The target is p37, a putative tail fiber assembly protein from Yersinia. Its site combines a strand and loops near the N-terminus with one face of a helix farther along the chain.

Target sequence: MKALFSPKLITFIPENMVVDGSYSHNITDSLIAVTDEELATYWRQNSPDGKTLGVVDGRPIWVNLPLPLHEELVLGSSTKKSQLKADADSEIDWRQDAVDAEEANKKEISALAAWRKYRIALMRIDVSHMPITWPIKPE

Starting binder, a three-helix minibinder of 70 residues: SALEQELKKEQAIDEIRQYVRIQLKKGPITQQDILGLARMAIKARKEGIITKDDVSELLDEQYKEIAKAQ

Predicted starting complex, target first:
């Protein structure tokens, strides 16, 4: 049970993925060996409250959570919006197929309408203008 | 040179793509993973390695990959 640490990416990579060619040399060349104590402390461990994994002197260490920049918050909200839209697309697509095939039941038709309203609300969100009010998922 | 700039850009984009792959293999994407992705892209832009348009294209690509995986 071993992993190597990337000071560049501030993350651990399991050894089997280092040696099997899963990642490019840019990534694998920057990896360092860590002590058993470091592995037990930082790899796959929950951070203390208010802390995140960081790097000091090339070593893993818990650091204070940095305050997110506006640009970082926008990118995070963009990810949430994309994920919620993909969910809505999936819920809409198969129900629309059922309607098109004349096989949809009443519950499916009702849910289709609800998911469409939800998706419209999602698409109107401007992730650069905070605070964001996220629409409530149907069901 | 122009070639050196293009190679630095290619490397930065590859590192960001592989960062996302690493996080996806660990499990569900967390808020810390999203912030990490954002920080890498913003750093590369501020260092002049990639443009603002490059950030938008790359992150749209990676958000789609994250959404498909989840």

At the start, binder helix 1 lies against the N-terminal patch, around target K8, I13, Y23 and I27, while helices 2 and 3 meet the target helix from E71 to T79. All structures and binding outcomes here are computed predictions, and none has been measured. Each step makes one change to the incumbent, the best design so far.

Step 1 is E15→L in binder helix 1, where the glutamate rests against target K8 and I27 and forms a salt bridge with K8. Predicted affinity decreases relative to the incumbent, and E15 stays. The variant cannot be placed on the target with confidence. Leucine has no charge to pair with the lysine, so the missing salt bridge is the likely cost.

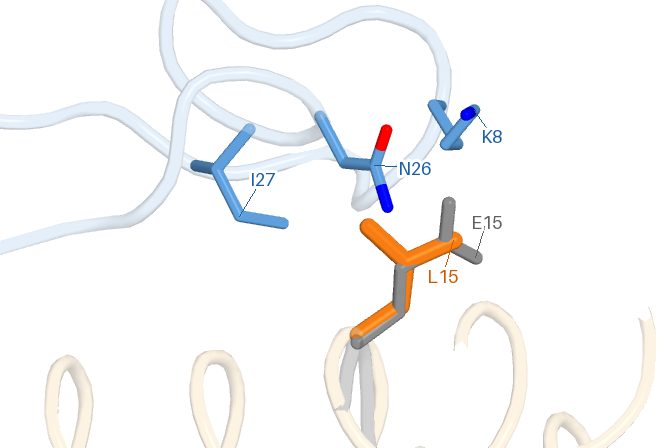
E15→L laid onto the earlier design's pose, with the old side chain in gray, the new one in orange and target K8, N26 and I27 in blue. Dashes in these pictures mark polar contacts in a single prediction; the text follows the consensus of the predictions, so the two can differ.

Step 2, Q18→K, changes a helix 1 glutamine that lies against target Y23 and I27. The variant is dropped, as it is predicted to bind worse. No reliable pose emerges, but a longer, positively charged side chain may be a poor match for these aromatic and aliphatic neighbors.

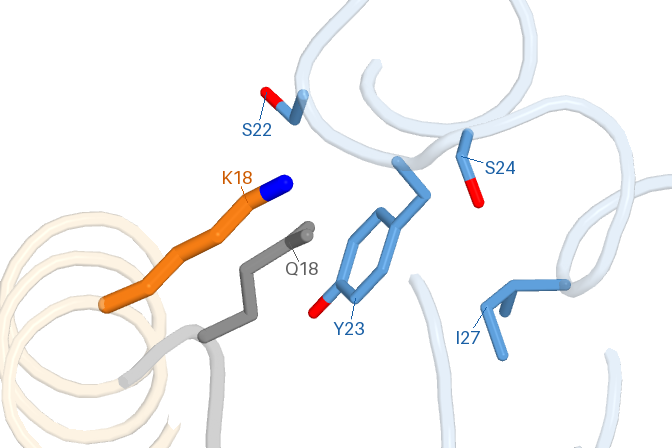
Q18→K with target S22, Y23, S24 and I27.

Step 3 is Y19→N, also in helix 1, where the tyrosine only grazes target L9. With asparagine present, the binder's hold is expected to loosen, so Y19 stays. The variant's placement is uncertain, and so light a contact does not explain the result. The ring may help support the binder's own fold.

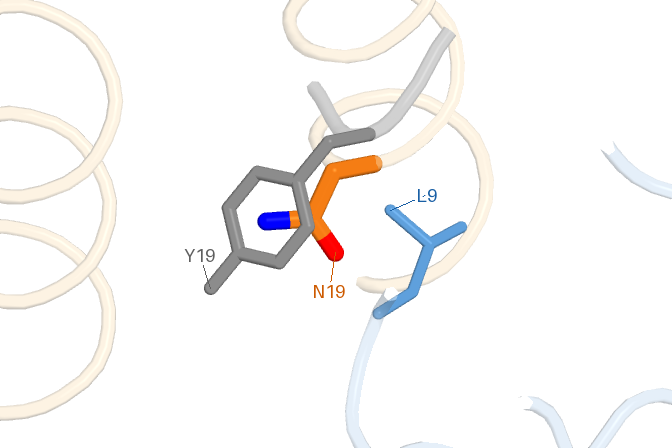
Y19→N with target L9.

Step 4 moves to helix 2 with L35→S, at a leucine that leans on target E72. Carrying serine, the binder is predicted to underperform the incumbent, and the change is set aside. There is no dependable pose to inspect. A small polar residue probably cannot cover the carbon stretch of the glutamate side chain as leucine does.

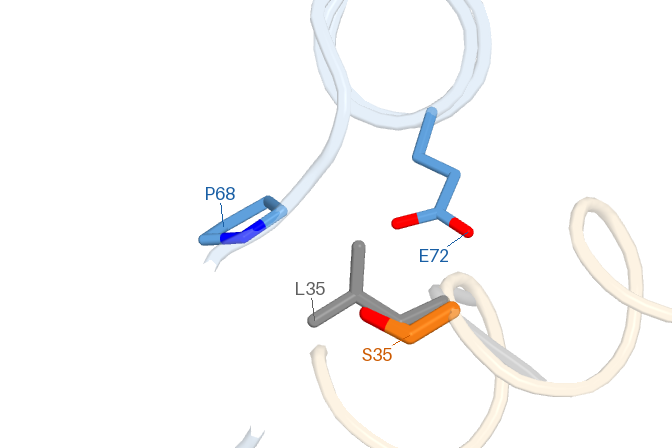
L35→S laid onto the earlier design's pose, with target P68 and E72.

Step 5 is D60→L in helix 3, where the aspartate has no consistent contact with the target. Predicted affinity moves sharply upward, and the variant becomes the incumbent. L60 settles against target S82 and Q83, suggesting that a nonpolar side chain can fill a space where a charged one would be costly to bury.

The wider interface shifts as well. The backbone of binder Q11 gains a hydrogen bond to target N26, binder R39 reaches target P66, and binder V55 meets target L75. In exchange, binder Q18, L35 and A38 lose their packing against target Y23, E72 and L75, respectively.

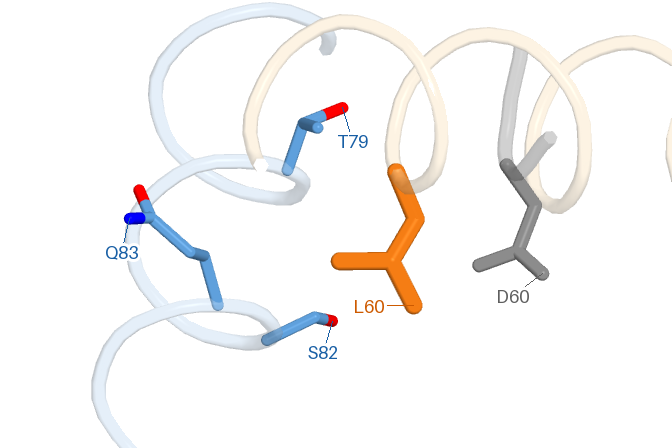
D60→L with target T79, S82 and Q83.

Step 6, I42→V, shortens a helix 2 residue that nestles among target E71, E72 and L75. The change seems to diminish modelled affinity greatly, and I42 is retained. The variant has no trustworthy pose. Valine is just one carbon smaller, which suggests that this spot needs the full reach of isoleucine.

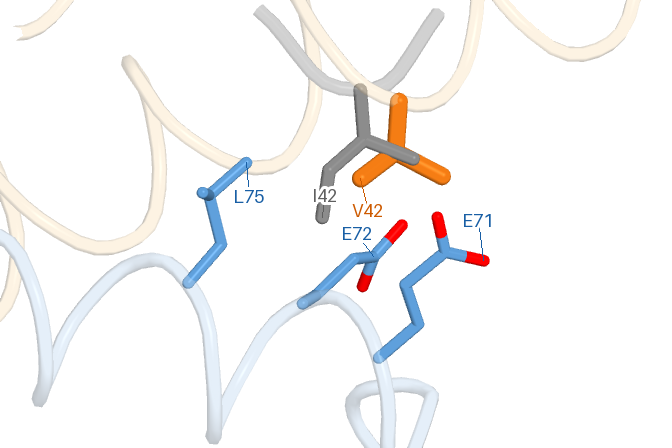
I42→V with target E71, E72 and L75.

Step 7 is M40→V in helix 2, where the methionine brushes target L9. Against the incumbent, computed affinity decreases steeply, so M40 stays. The binding arrangement is unresolved, and the faint original contact hardly accounts for the loss. A β-branched valine may disturb the helix or its packing within the binder.

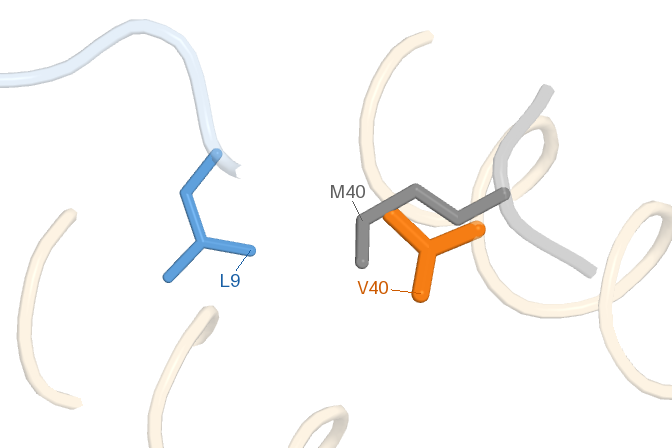
M40→V with target L9.

Step 8, G36→Q, adds a side chain at a helix 2 position that has no regular partner on the target. This variant is a keeper, predicted to bind better, and it becomes the incumbent with L60 still in place. Q36 makes only glancing contact with target I10. The gain may owe more to a steadier helix, since glutamine favors helical structure much more than glycine does.

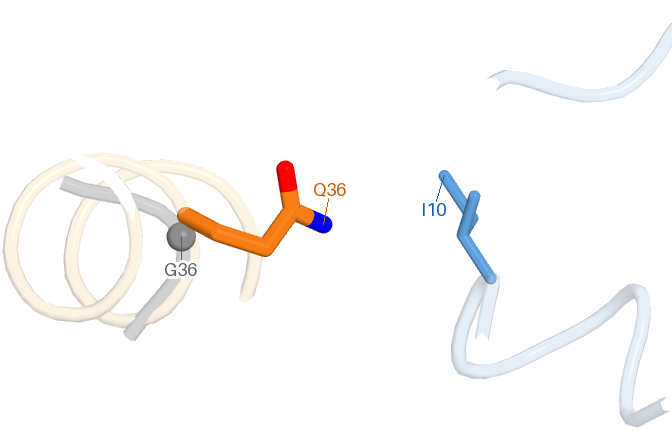
G36→Q with target I10.

Step 9 is R39→L in helix 2. The arginine lies along target P66 and E72 and forms a salt bridge with E72. With leucine in its place, the predicted hold loosens greatly, and R39 stays. No clear pose is found. Leucine offers nonpolar surface, but the position probably calls for the charge and reach of arginine.

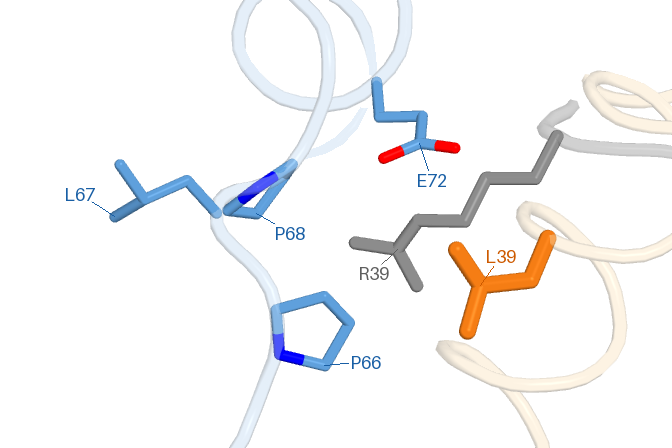
R39→L with target P66, L67, P68 and E72.

Step 10, Q31→M, falls near the start of helix 2, where the glutamine skims target L73. With methionine included, the binder is expected to trail the incumbent by a wide margin, so Q31 remains. M31 makes no lasting contact with the target. The contacts leave the size of the loss unexplained, though a polar residue may better suit this end of the helix.

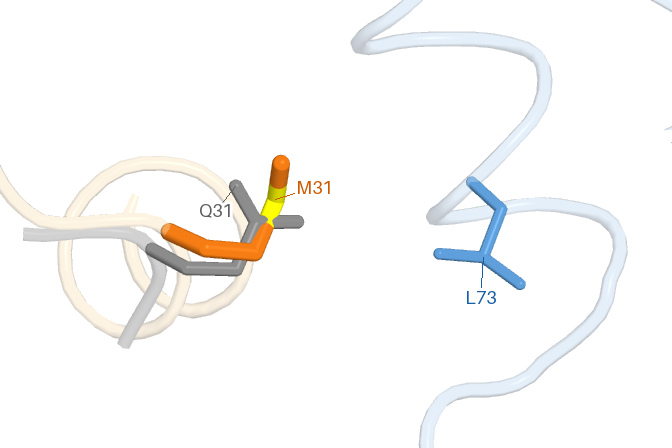
Q31→M with target L73.

Step 11, R39→K, returns to the arginine that touches target P66 and pairs with target E72. Under this change, modelled affinity moves far downward, and arginine is again retained. The lysine variant cannot be positioned reliably. Since both leucine and lysine fare badly, neither nonpolar bulk nor positive charge alone appears sufficient. The longer reach of arginine and its flat guanidinium group, which can donate several hydrogen bonds, probably matter.

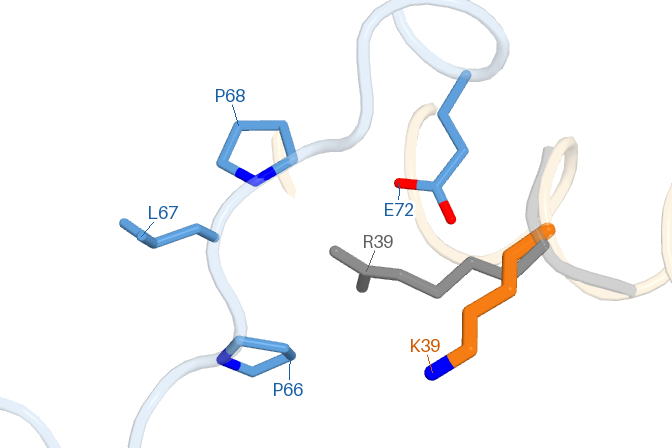
R39→K laid onto the earlier design's pose, with target P66, L67, P68 and E72.

Step 12 is A41→V in helix 2, at an alanine just within reach of target L75. Valine appears to diminish predicted affinity severely and is not carried forward. The complex is too uncertain to show new contacts. The added methyl groups may crowd either the interface or the binder's neighboring helices.

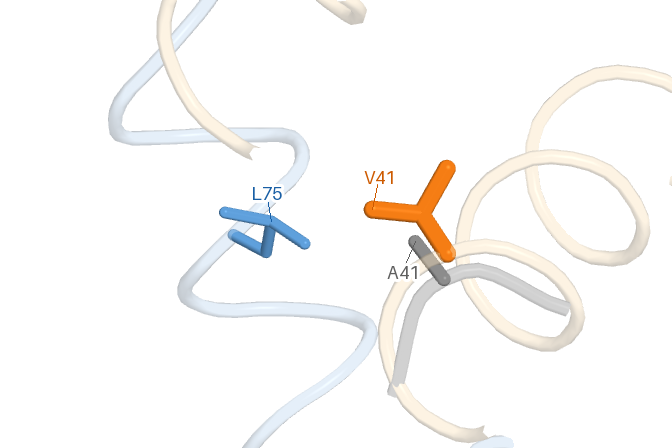
A41→V with target L75.

Step 13, K25→D, reverses a charge late in helix 1, where the lysine rests on target M17 and Y23. Predicted affinity increases, and this variant takes over as the incumbent, retaining Q36 and L60. D25 still touches M17 and now forms a hydrogen bond with Y23. The short carboxylate is plausibly well placed to accept that bond from the tyrosine hydroxyl. Nearby, binder Q18 gains a hydrogen bond to the backbone of target S24 and binder R21 gains packing against Y23, while binder I22 loses contact with target T11.

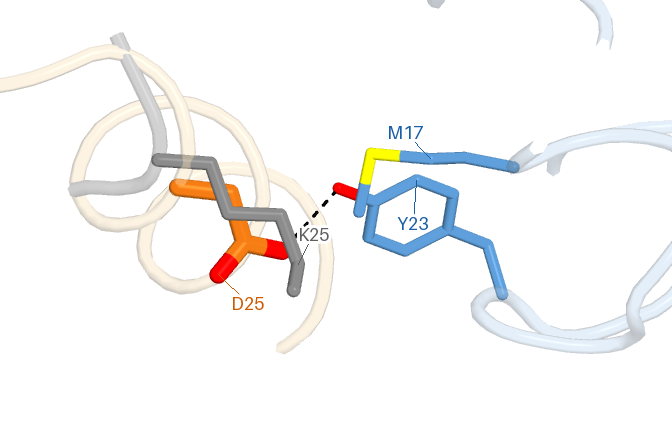
K25→D with target M17 and Y23.

Step 14 is V55→F in helix 3, where the valine sits against target L75. The variant is dropped, with binding predicted to be far worse. F55 scarcely meets L75. Binder L35 and A38 regain target E72 and L75, respectively, but binder L59 loses target T79, and binder L60 loses target S82 and Q83. The pattern suggests that the ring is too large and pushes helix 3 away from the target helix.

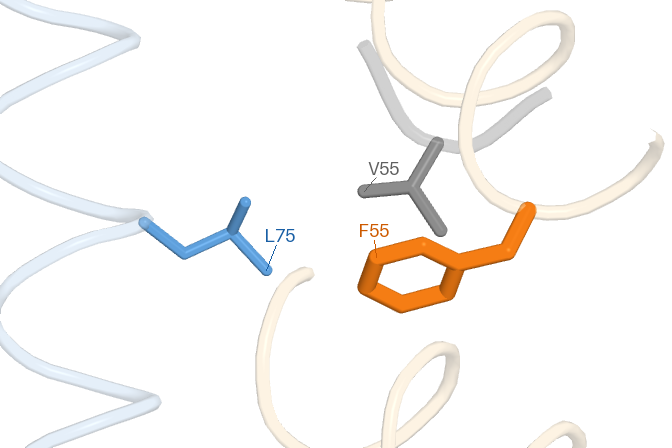
V55→F with target L75.

Step 15, R21→K, changes a helix 1 arginine that lies against target Y23. With lysine present, the binder's grip is predicted to hold about steady, and the incumbent keeps R21. K21 preserves the Y23 contact and adds a hydrogen bond to the backbone of target S22, while binder Q32 loses touch with target L65. Either long, basic side chain seems able to serve here.

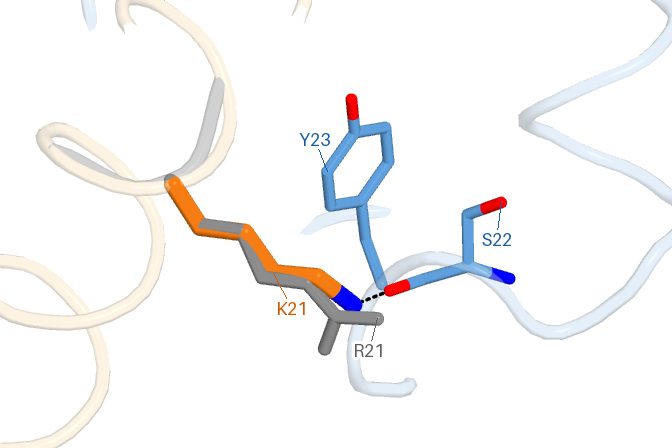
R21→K with target S22 and Y23.

Step 16, A41→L, revisits the helix 2 alanine at the edge of target L75. As long as leucine is included, the binder is expected to fall far short of the incumbent, so A41 stays. L41 finds no stable target contact. Binder L60 loses target Q83, and binder Y63 loses its hydrogen bond to the backbone of target G76. Taken with the valine result, this suggests that extra bulk at position 41 disturbs the helical bundle and with it the seating of helix 3.

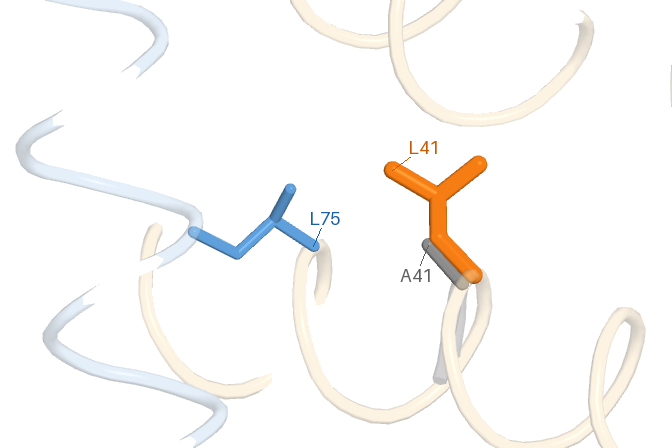
A41→L with target L75.

The best design of the series is the step 13 variant, which carries K25→D, G36→Q and D60→L. It is predicted to bind far better than the start, and its interface is modelled with confidence.

Final sequence: SALEQELKKEQAIDEIRQYVRIQLDKGPITQQDILQLARMAIKARKEGIITKDDVSELLLEQYKEIAKAQ

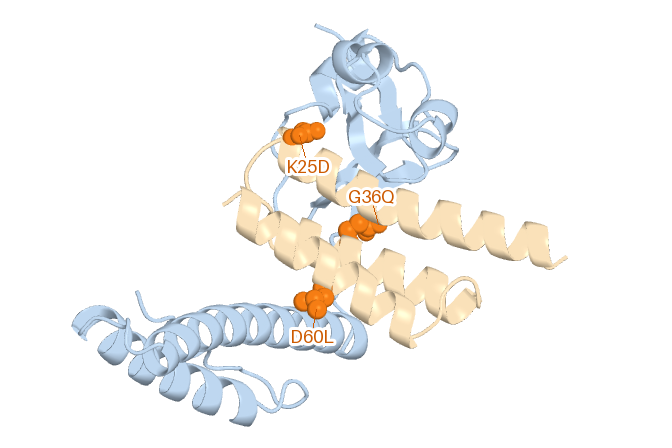
The whole final complex, with the target in pale blue, the binder in pale orange and the side chains that differ from the start as orange spheres.

Along the target helix, the predictions favor closely fitted nonpolar side chains flanked by basic ones. Binder I42, V55 and L59 surround target L75, and leucine at binder position 60 extends the packing to target S82 and Q83. Binder R39 and K46 pair with target E72 and E71, respectively, while binder Y63 lies across target T79, K80 and Q83 and bonds to the G76 backbone. Binder L35 covers target P68 in the preceding loop. The roles of K46, L59 and Y63 rest on modelled contacts alone, since no step changes them.

At the N-terminal patch, the predictions favor specific polar partners: glutamate at binder 15 for target K8, glutamine at 18 for target S24 and I27, and aspartate at 25 for target Y23. Binder I22 adds nonpolar packing against target I13 and Y23, and position 21 accepts arginine or lysine.

The changes to avoid, on these predictions, are shortening binder I42 or L35, enlarging A41 or V55, swapping R39 for leucine or lysine, and putting leucine at 15 or lysine at 18. Light contact with the target does not make a position free to vary: binder Y19, Q31, Q36 and M40 are each favored over the alternative examined, possibly because they help the binder keep its shape.